Substitutions in a nanobody designed against a DUF4279 protein

The target is a DUF4279 domain-containing protein from Micromonosporaceae.

Target sequence: MSDDRNVRVAALVIISDAVDVEALTAAVGVPPDRSLGKGKVRPGSTLPFPAKEHSWEIRESGRRSVAISEVIERLLCRAIPLRNAIMGVKKSGCEVKLKIIQWISDDDPHGPGFSLDGNALKFLADVGAFVDVDQYLE

Starting nanobody, numbered sequentially along the chain: QVQLQESGGGLVQPGGSLRLSCIASGRTIDIAEMGWFRQVPGKERTFVSGIAWDDGRTYYVNSVKGRFTISRDRAKNTVYLQMNSLKPEDTAVYYCAAERKYTPKAYWGQGTQVTVSS

Structure prediction before any mutation:
């Protein structure tokens, strides 16, 4: 289980080998919710593996009672106003993705399915993002 | 949820070799890294070596580089530590650790004693 029992996550993630977190923050114009510099170890991690690349993200989370679609909607409401800035970092060679993570249980009040409407798809296409989904049974 | 079982410890003379094994069972699908730590009585556990589960990238503490080799068998959910050129300072309880992809919670084995003495 997550440390806050958050079992739904949606994040807009920017990844770069060369552009560090400080530069990404300046380019996007808002602070990230989470970031990790290349060569740094994930906070709270026991195994001290250095990160292979810089990562910068905004994210939304939900507990089991929240549908994944609500979490995605909240994330996109925050990400869409940043479209032009994110397009800029994409042009500089960064990778951009929509990350979706769920821990799924028989006790879930909502099904794990989600959809991306035309507005979401246009945003993702504009910023050159791919969608990366991880789902785990509990 | 994840159980780790070590084996392979024992008593060896300086310069000898041992091979440790650690088998993971239970929910293993989202394990991101596995590795080995060691603990001398009265001190904290310290990192020895780790291996990333998907791409096989390895990492070692400087004091064991060139002497210890970590490896994995993904089909058997097993990590190995080949320990060569053992020294008395390698004497410790060795613990297997596993960490999941998205949560900062490590799982630990029970430990296996390695003793290097003449």
């Amino acid at each position: 289980m997550s440390d806050d029992r958050n079992v739904r996550v949606a994040a807009l993630v920017i990844i770069s080998d060369a552009v560090d977190v400080e530069a990404l923050t300046a380019a996007v114009g808002v602070p990230p919710d989470r970031s990790l510099g290349k060569g740094k170890v994930r906070p709270g991690s026991t195994l001290p593996f250095p990160a292979k690349e810089h990562s910068w993200e905004i994210r939304e989370s939900g507990r089991r009672s929240v549908a994944i679609s609500e979490v995605i909607e909240r994330l996109l409401c925050r990400a869409i106003p940043l479209r032009n800035a994110i397009m800029g970092v994409k042009k500089s060679g960064c990778e951009v993705k929509l990350k979706i993570i769920q821990w799924i249980s028989d006790d879930d009040p909502h099904g794990p399915g989600f959809s991306l409407d035309g507005n979401a798809l246009k945003f993702l296409a504009d910023v050159g993002a791919f969608v990366d989904v991880d789902q785990y049974l509990e | 949820q994840v159980q780790l079982q070590e084996s392979g410890g024992g008593l060896v003379q300086p310069g000898g070799s041992l091979r440790l094994s650690c088998i993971a069972s239970g929910r293993t699908i989202d394990i991101a890294e596995m590795g080995w730590f060691r603990q001398v009585p009265g001190k904290e556990r310290t990192f020895v070596s780790g291996i990333a589960w998907d791409d096989g990238r390895t990492y070692y503490v400087n004091s064991v580089k060139g002497r210890f080799t970590i490896s994995r068998d993904r089909a058997k959910n097993t990590v190995y530590l080949q320990m060569n050129s053992l020294k008395p300072e390698d004497t410790a309880v060795y613990y297997c650790a596993a960490e999941r992809k998205y949560t900062p919670k490590a799982y630990w084995g029970q430990g296996t004693q390695v003793t290097v003495s003449s």

Every structure and outcome here is a computed prediction, not a measurement.

1. What does E99M+Y102F do to the binder's CDR3? It scores far below the starting design. E99 hydrogen-bonds to target S45 and the backbone of T46 and L47, while Y102 packs against the target's strands and hydrogen-bonds to its K99 and D134. The variant cannot be placed reliably. Both substitutions keep bulk but remove polar groups, so lost hydrogen bonds are a plausible cause.

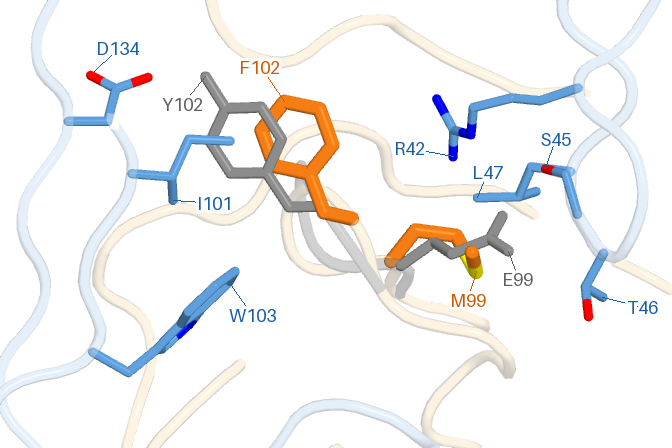
E99M+Y102F laid onto the earlier pose, with old side chains gray, new ones orange and target residues, including S45, T46 and D134, blue. Here and below, any dashes link polar atoms that lie close in one sampled model; the text follows the consensus of the predictions, so the two can differ.

2. How does G50P+Y102L fare? Far below the start, with no dependable pose. Binder G50, in CDR2, only brushes target F49, but proline could strain the backbone there. Leucine at 102 lacks the ring and hydroxyl that tyrosine sets against target I101, W103 and D134. Either could be responsible.

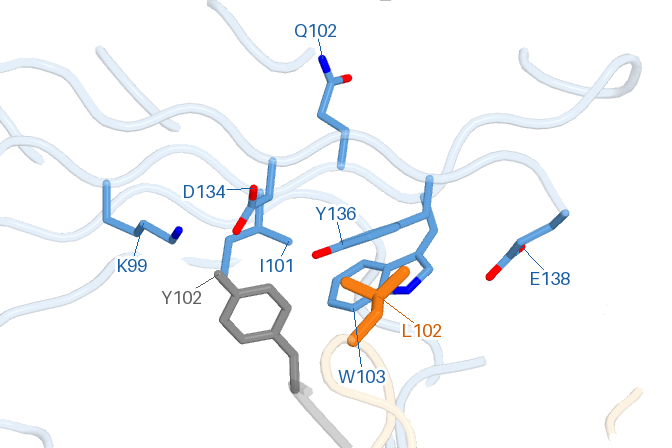
Y102L laid onto the earlier pose, near target I101, W103, D134 and Y136.

3. What about R27I+E33V, both in CDR1? The pair scores below the start. Binder R27 hydrogen-bonds to the backbone of target L137, whereas isoleucine makes no lasting contact. V33 still packs on target L47 and F49 but gives up glutamate's salt bridge to R42. That arginine instead pairs with binder E99 and the backbone of R100 and K101, which does not make up the difference.

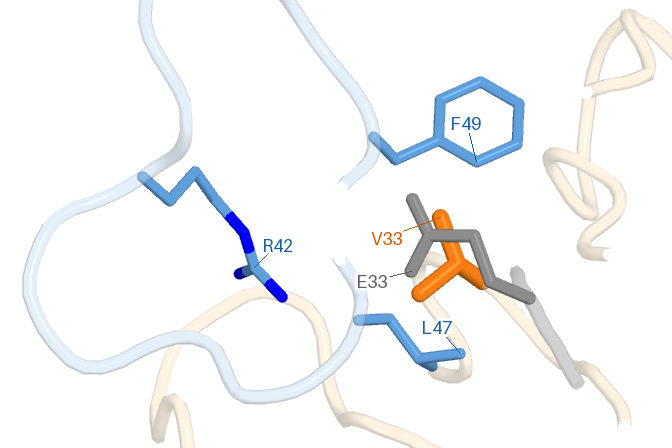
E33V beside target R42, L47 and F49.

4. How does the binder respond to G35R+Y102W? It scores far below the start, and its position on the target becomes uncertain. G35, in CDR1, grazes target L47 and may have no room for arginine. Tryptophan at 102 stays aromatic, but is bulkier and lacks the hydroxyl that can reach target K99 and D134.

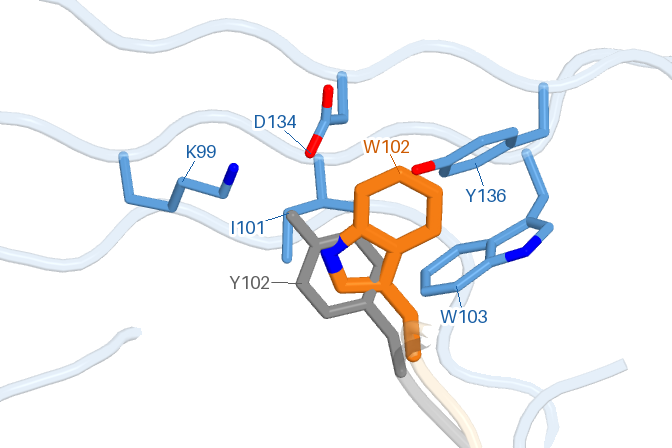
Y102W laid onto the earlier pose, near target K99, W103 and D134.

5. What comes of E33F+M34Y in CDR1? It scores above the start and is carried forward as the best design so far. F33 packs on target F49, losing glutamate's contacts with R42 and L47. Y34 skims target L47 and F49, where methionine skimmed only L47. Aromatic rings may suit this hydrophobic stretch of loop, though neither substitution is tested alone. Target R42 turns to CDR3 as in round 3, so that shift by itself cannot explain the gain.

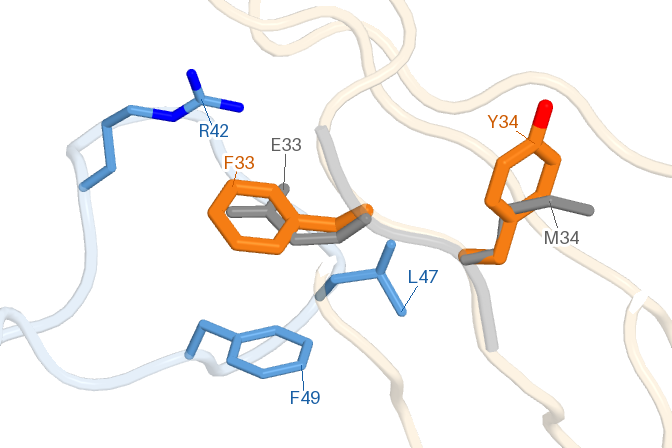
E33F+M34Y beside target R42, L47 and F49.

6. Where does R57L+A98D land? Far below the best design so far, without a trustworthy pose. Binder R57, in CDR2, lies against target F49 and K52 and hydrogen-bonds to the backbone of P50, a bond leucine's side chain cannot make. A98, at the base of CDR3, hardly reaches target L47, and aspartate may bury a charge there.

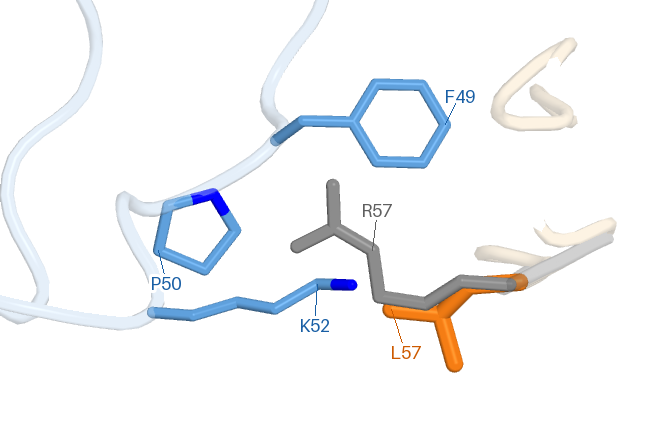
R57L beside target F49, P50 and K52.

7. What happens with Y34L+R57G? This variant scores far below the best design so far and finds no settled placement. Leucine removes the ring at binder position 34, which has only faint contact with target L47 and F49. Glycine removes the whole side chain that reaches target F49, P50 and K52, and may also loosen CDR2.

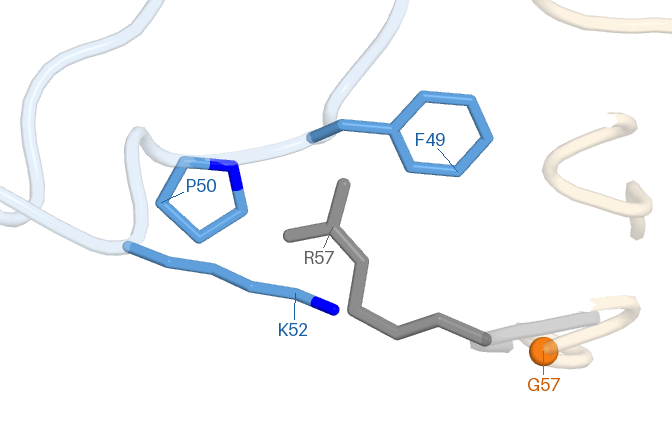
R57G beside target F49, P50 and K52.

8. And D30T+I51F? The score falls far below the best design so far. In CDR1, T30 packs on target Y136 as aspartate does, and in CDR2, F51 touches target F49 as lightly as isoleucine does. Elsewhere, binder K101 loses its salt bridge to target D134, and F33 replaces E99 in packing on target L47. The lost bridge may matter, but the substituted residues' own contacts do not explain the drop.

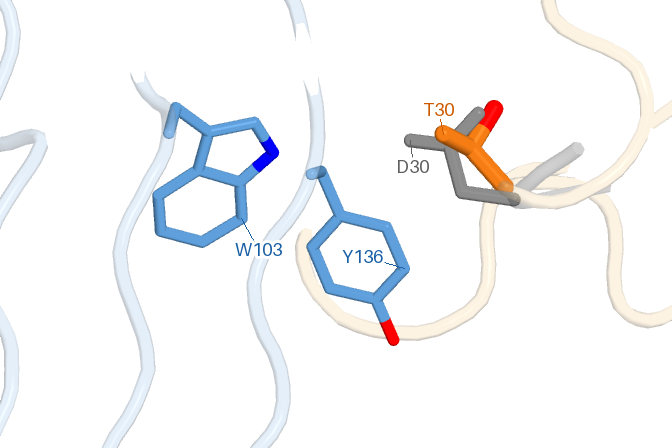
D30T beside target W103 and Y136.

9. What is the effect of R57S+E99T? It scores far below the best design so far, and no reliable complex emerges. Both new side chains can hydrogen-bond, but both are short and uncharged. Serine probably cannot reach the backbone of target P50, and threonine can neither form E99's salt bridge to target R42 nor easily span S45 to L47. Polarity without reach may be insufficient.

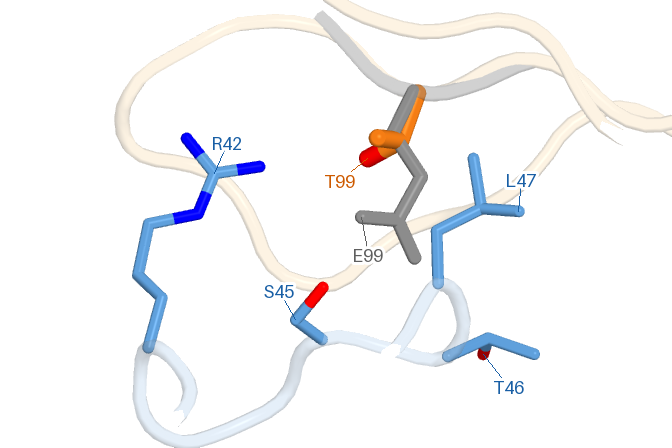
E99T laid onto the earlier pose, near target R42, S45, T46 and L47.

10. How does I29L+Y34N compare? It scores about level with the best design so far, which stays in place. In CDR1, L29 loses isoleucine's faint contact with target Y136, while N34 brushes target L47 and F49 much as tyrosine does. Binder Y59 and A106 slip off target P48 and T46, and R57 sits near the like-charged target K52. An aromatic ring at 34 therefore seems dispensable in this setting.

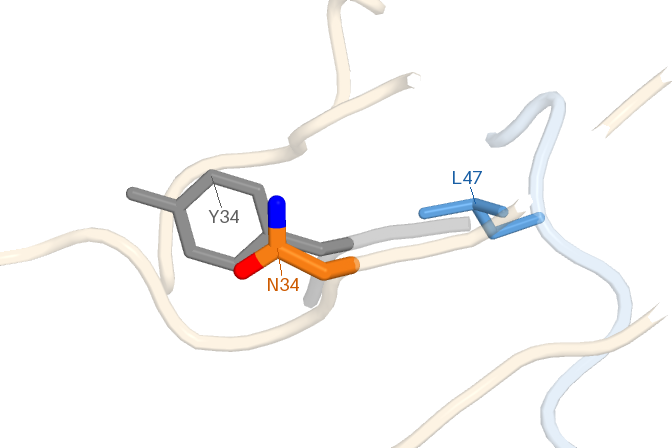
Y34N beside target L47.

11. What does R100I+Y102H bring to CDR3? A score far below the best design so far. I100 packs on target Y136, but the backbone hydrogen bonds from binder positions 100 and 101 to target R42 disappear. H102 keeps the hydrogen bond to target D134 and the packing on I101, yet its smaller ring no longer reaches W103 or Y136. This suggests that holding D134 is not enough.

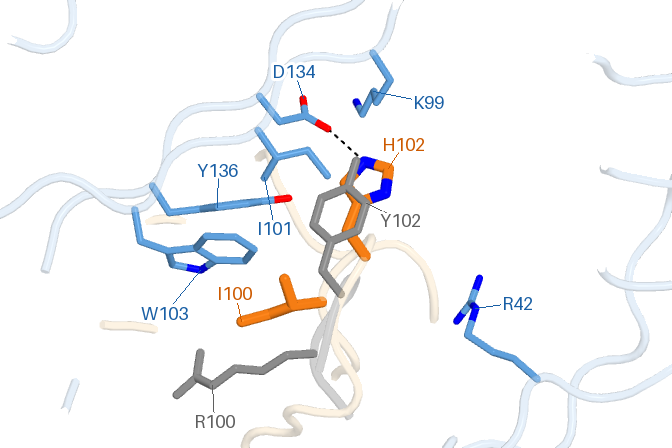
R100I+Y102H among target R42, I101, W103, D134 and Y136.

12. What follows from F33E+P104L? It scores above the best design so far and takes its place. The restored E33 packs on target F49, as phenylalanine does, without regaining its salt bridge to R42. In CDR3, P104 rests on target G44 and S45, and leucine extends that packing to R42, perhaps along the arginine's hydrocarbon stem. This could account for the gain, although the reversal at 33 may contribute. Binder E99 stops packing on target L47, and R100 loses its backbone bond to R42.

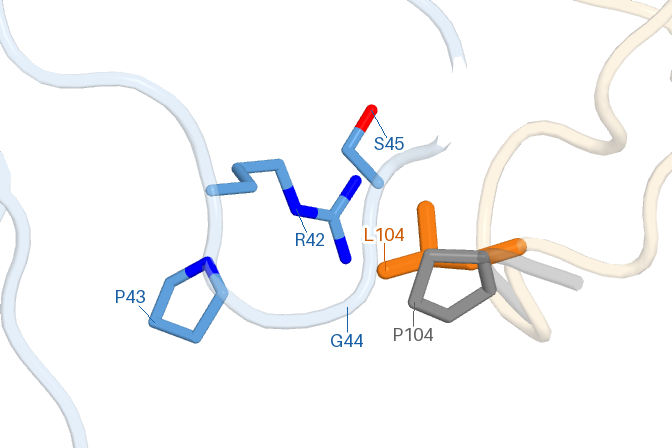
P104L beside target R42, P43, G44 and S45.

13. What does D30V+R57D do? It scores far below the best design so far. V30 still packs on target Y136. D57 gains a salt bridge to target K52 but abandons arginine's packing on F49 and hydrogen bond to the P50 backbone. Binder I29 also leaves target Y136, and K101 loses its backbone bond to target R42. Binder D55 already pairs with K52, so another acid may add little.

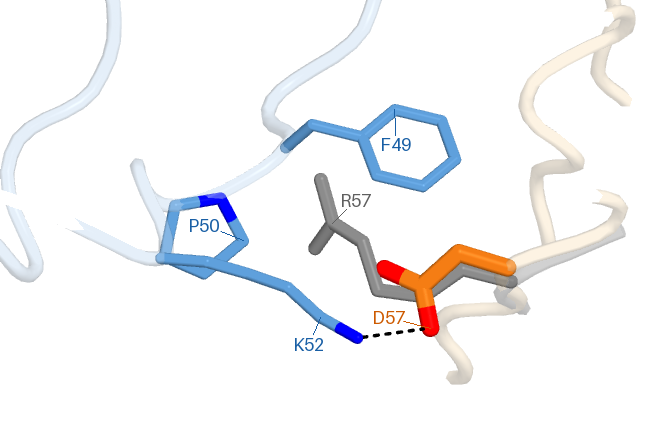
R57D beside target F49, P50 and K52.

14. How does Y34N+G35S turn out? Far below the best design so far, with no convincing pose. Both binder positions have only glancing contact with target L47. Since N34 is tolerated in round 10, suspicion falls on serine, though the surrounding sequence differs. Together with round 4, this hints that position 35 has little room for any side chain.

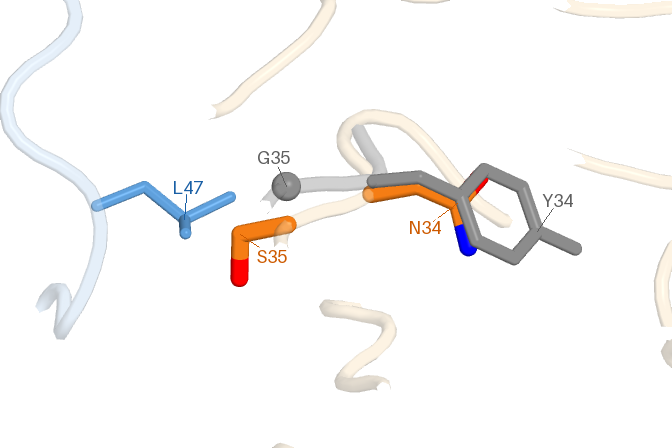
Y34N+G35S beside target L47.

15. What about E99D+Y102R in CDR3? The pair scores far below the best design so far and cannot be positioned with confidence. Aspartate keeps the charge but may be too short to bond with target S45 and the T46 and L47 backbone. Arginine could pair with target D134, but it removes the ring and brings positive charge near target K99.

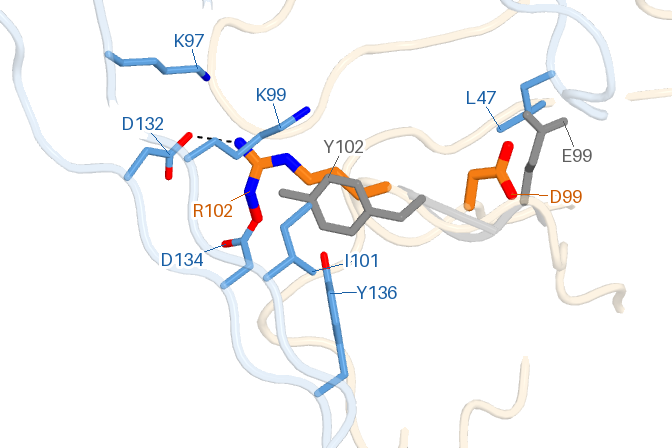
E99D+Y102R laid onto the earlier pose, near target L47, K99, D134 and Y136.

The best design overall comes from round 12. It differs from the start only by M34Y+P104L, scores far above it, and has a confidently predicted interface.

Final nanobody: QVQLQESGGGLVQPGGSLRLSCIASGRTIDIAEYGWFRQVPGKERTFVSGIAWDDGRTYYVNSVKGRFTISRDRAKNTVYLQMNSLKPEDTAVYYCAAERKYTLKAYWGQGTQVTVSS

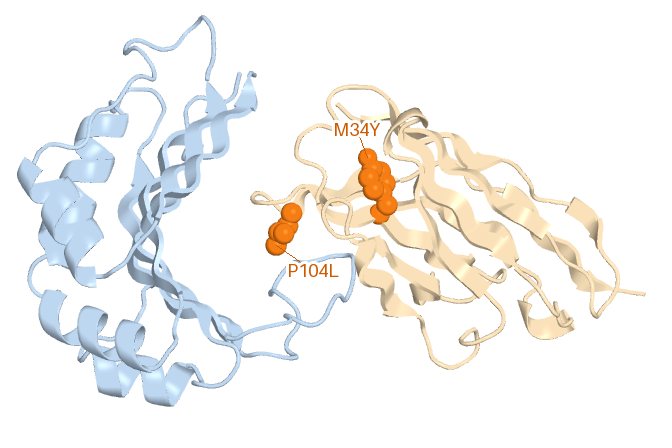
The final complex, with the target pale blue, the binder pale orange and the side chains that differ from the start as orange spheres.

What does this target want? The predictions favor a binder that holds both its R42 to K52 loop and the neighboring strands. On the strands, they favor tyrosine at binder 102, packing on target I101, W103 and Y136 and hydrogen-bonding to K99 and D134, with binder K101 also pairing with D134. Binder R27 holds the backbone of target L137.

Along the loop, they favor glutamate at binder 99 for target S45 to L47, arginine at 57 for target F49 and P50, and aspartate at 55 for target K52. Leucine at binder 104 covers target R42, G44 and S45, while the binder's aromatic F37, F47, Y59 and W108 pack along target T46 to P50. Binder positions 33 and 34 appear more flexible in what they accept.

The predictions argue against replacing binder Y102, shortening or neutralizing E99 or R57, and adding a side chain at G35. Every substitution is tested with a partner, so these cautions rest on recurring patterns rather than isolated effects.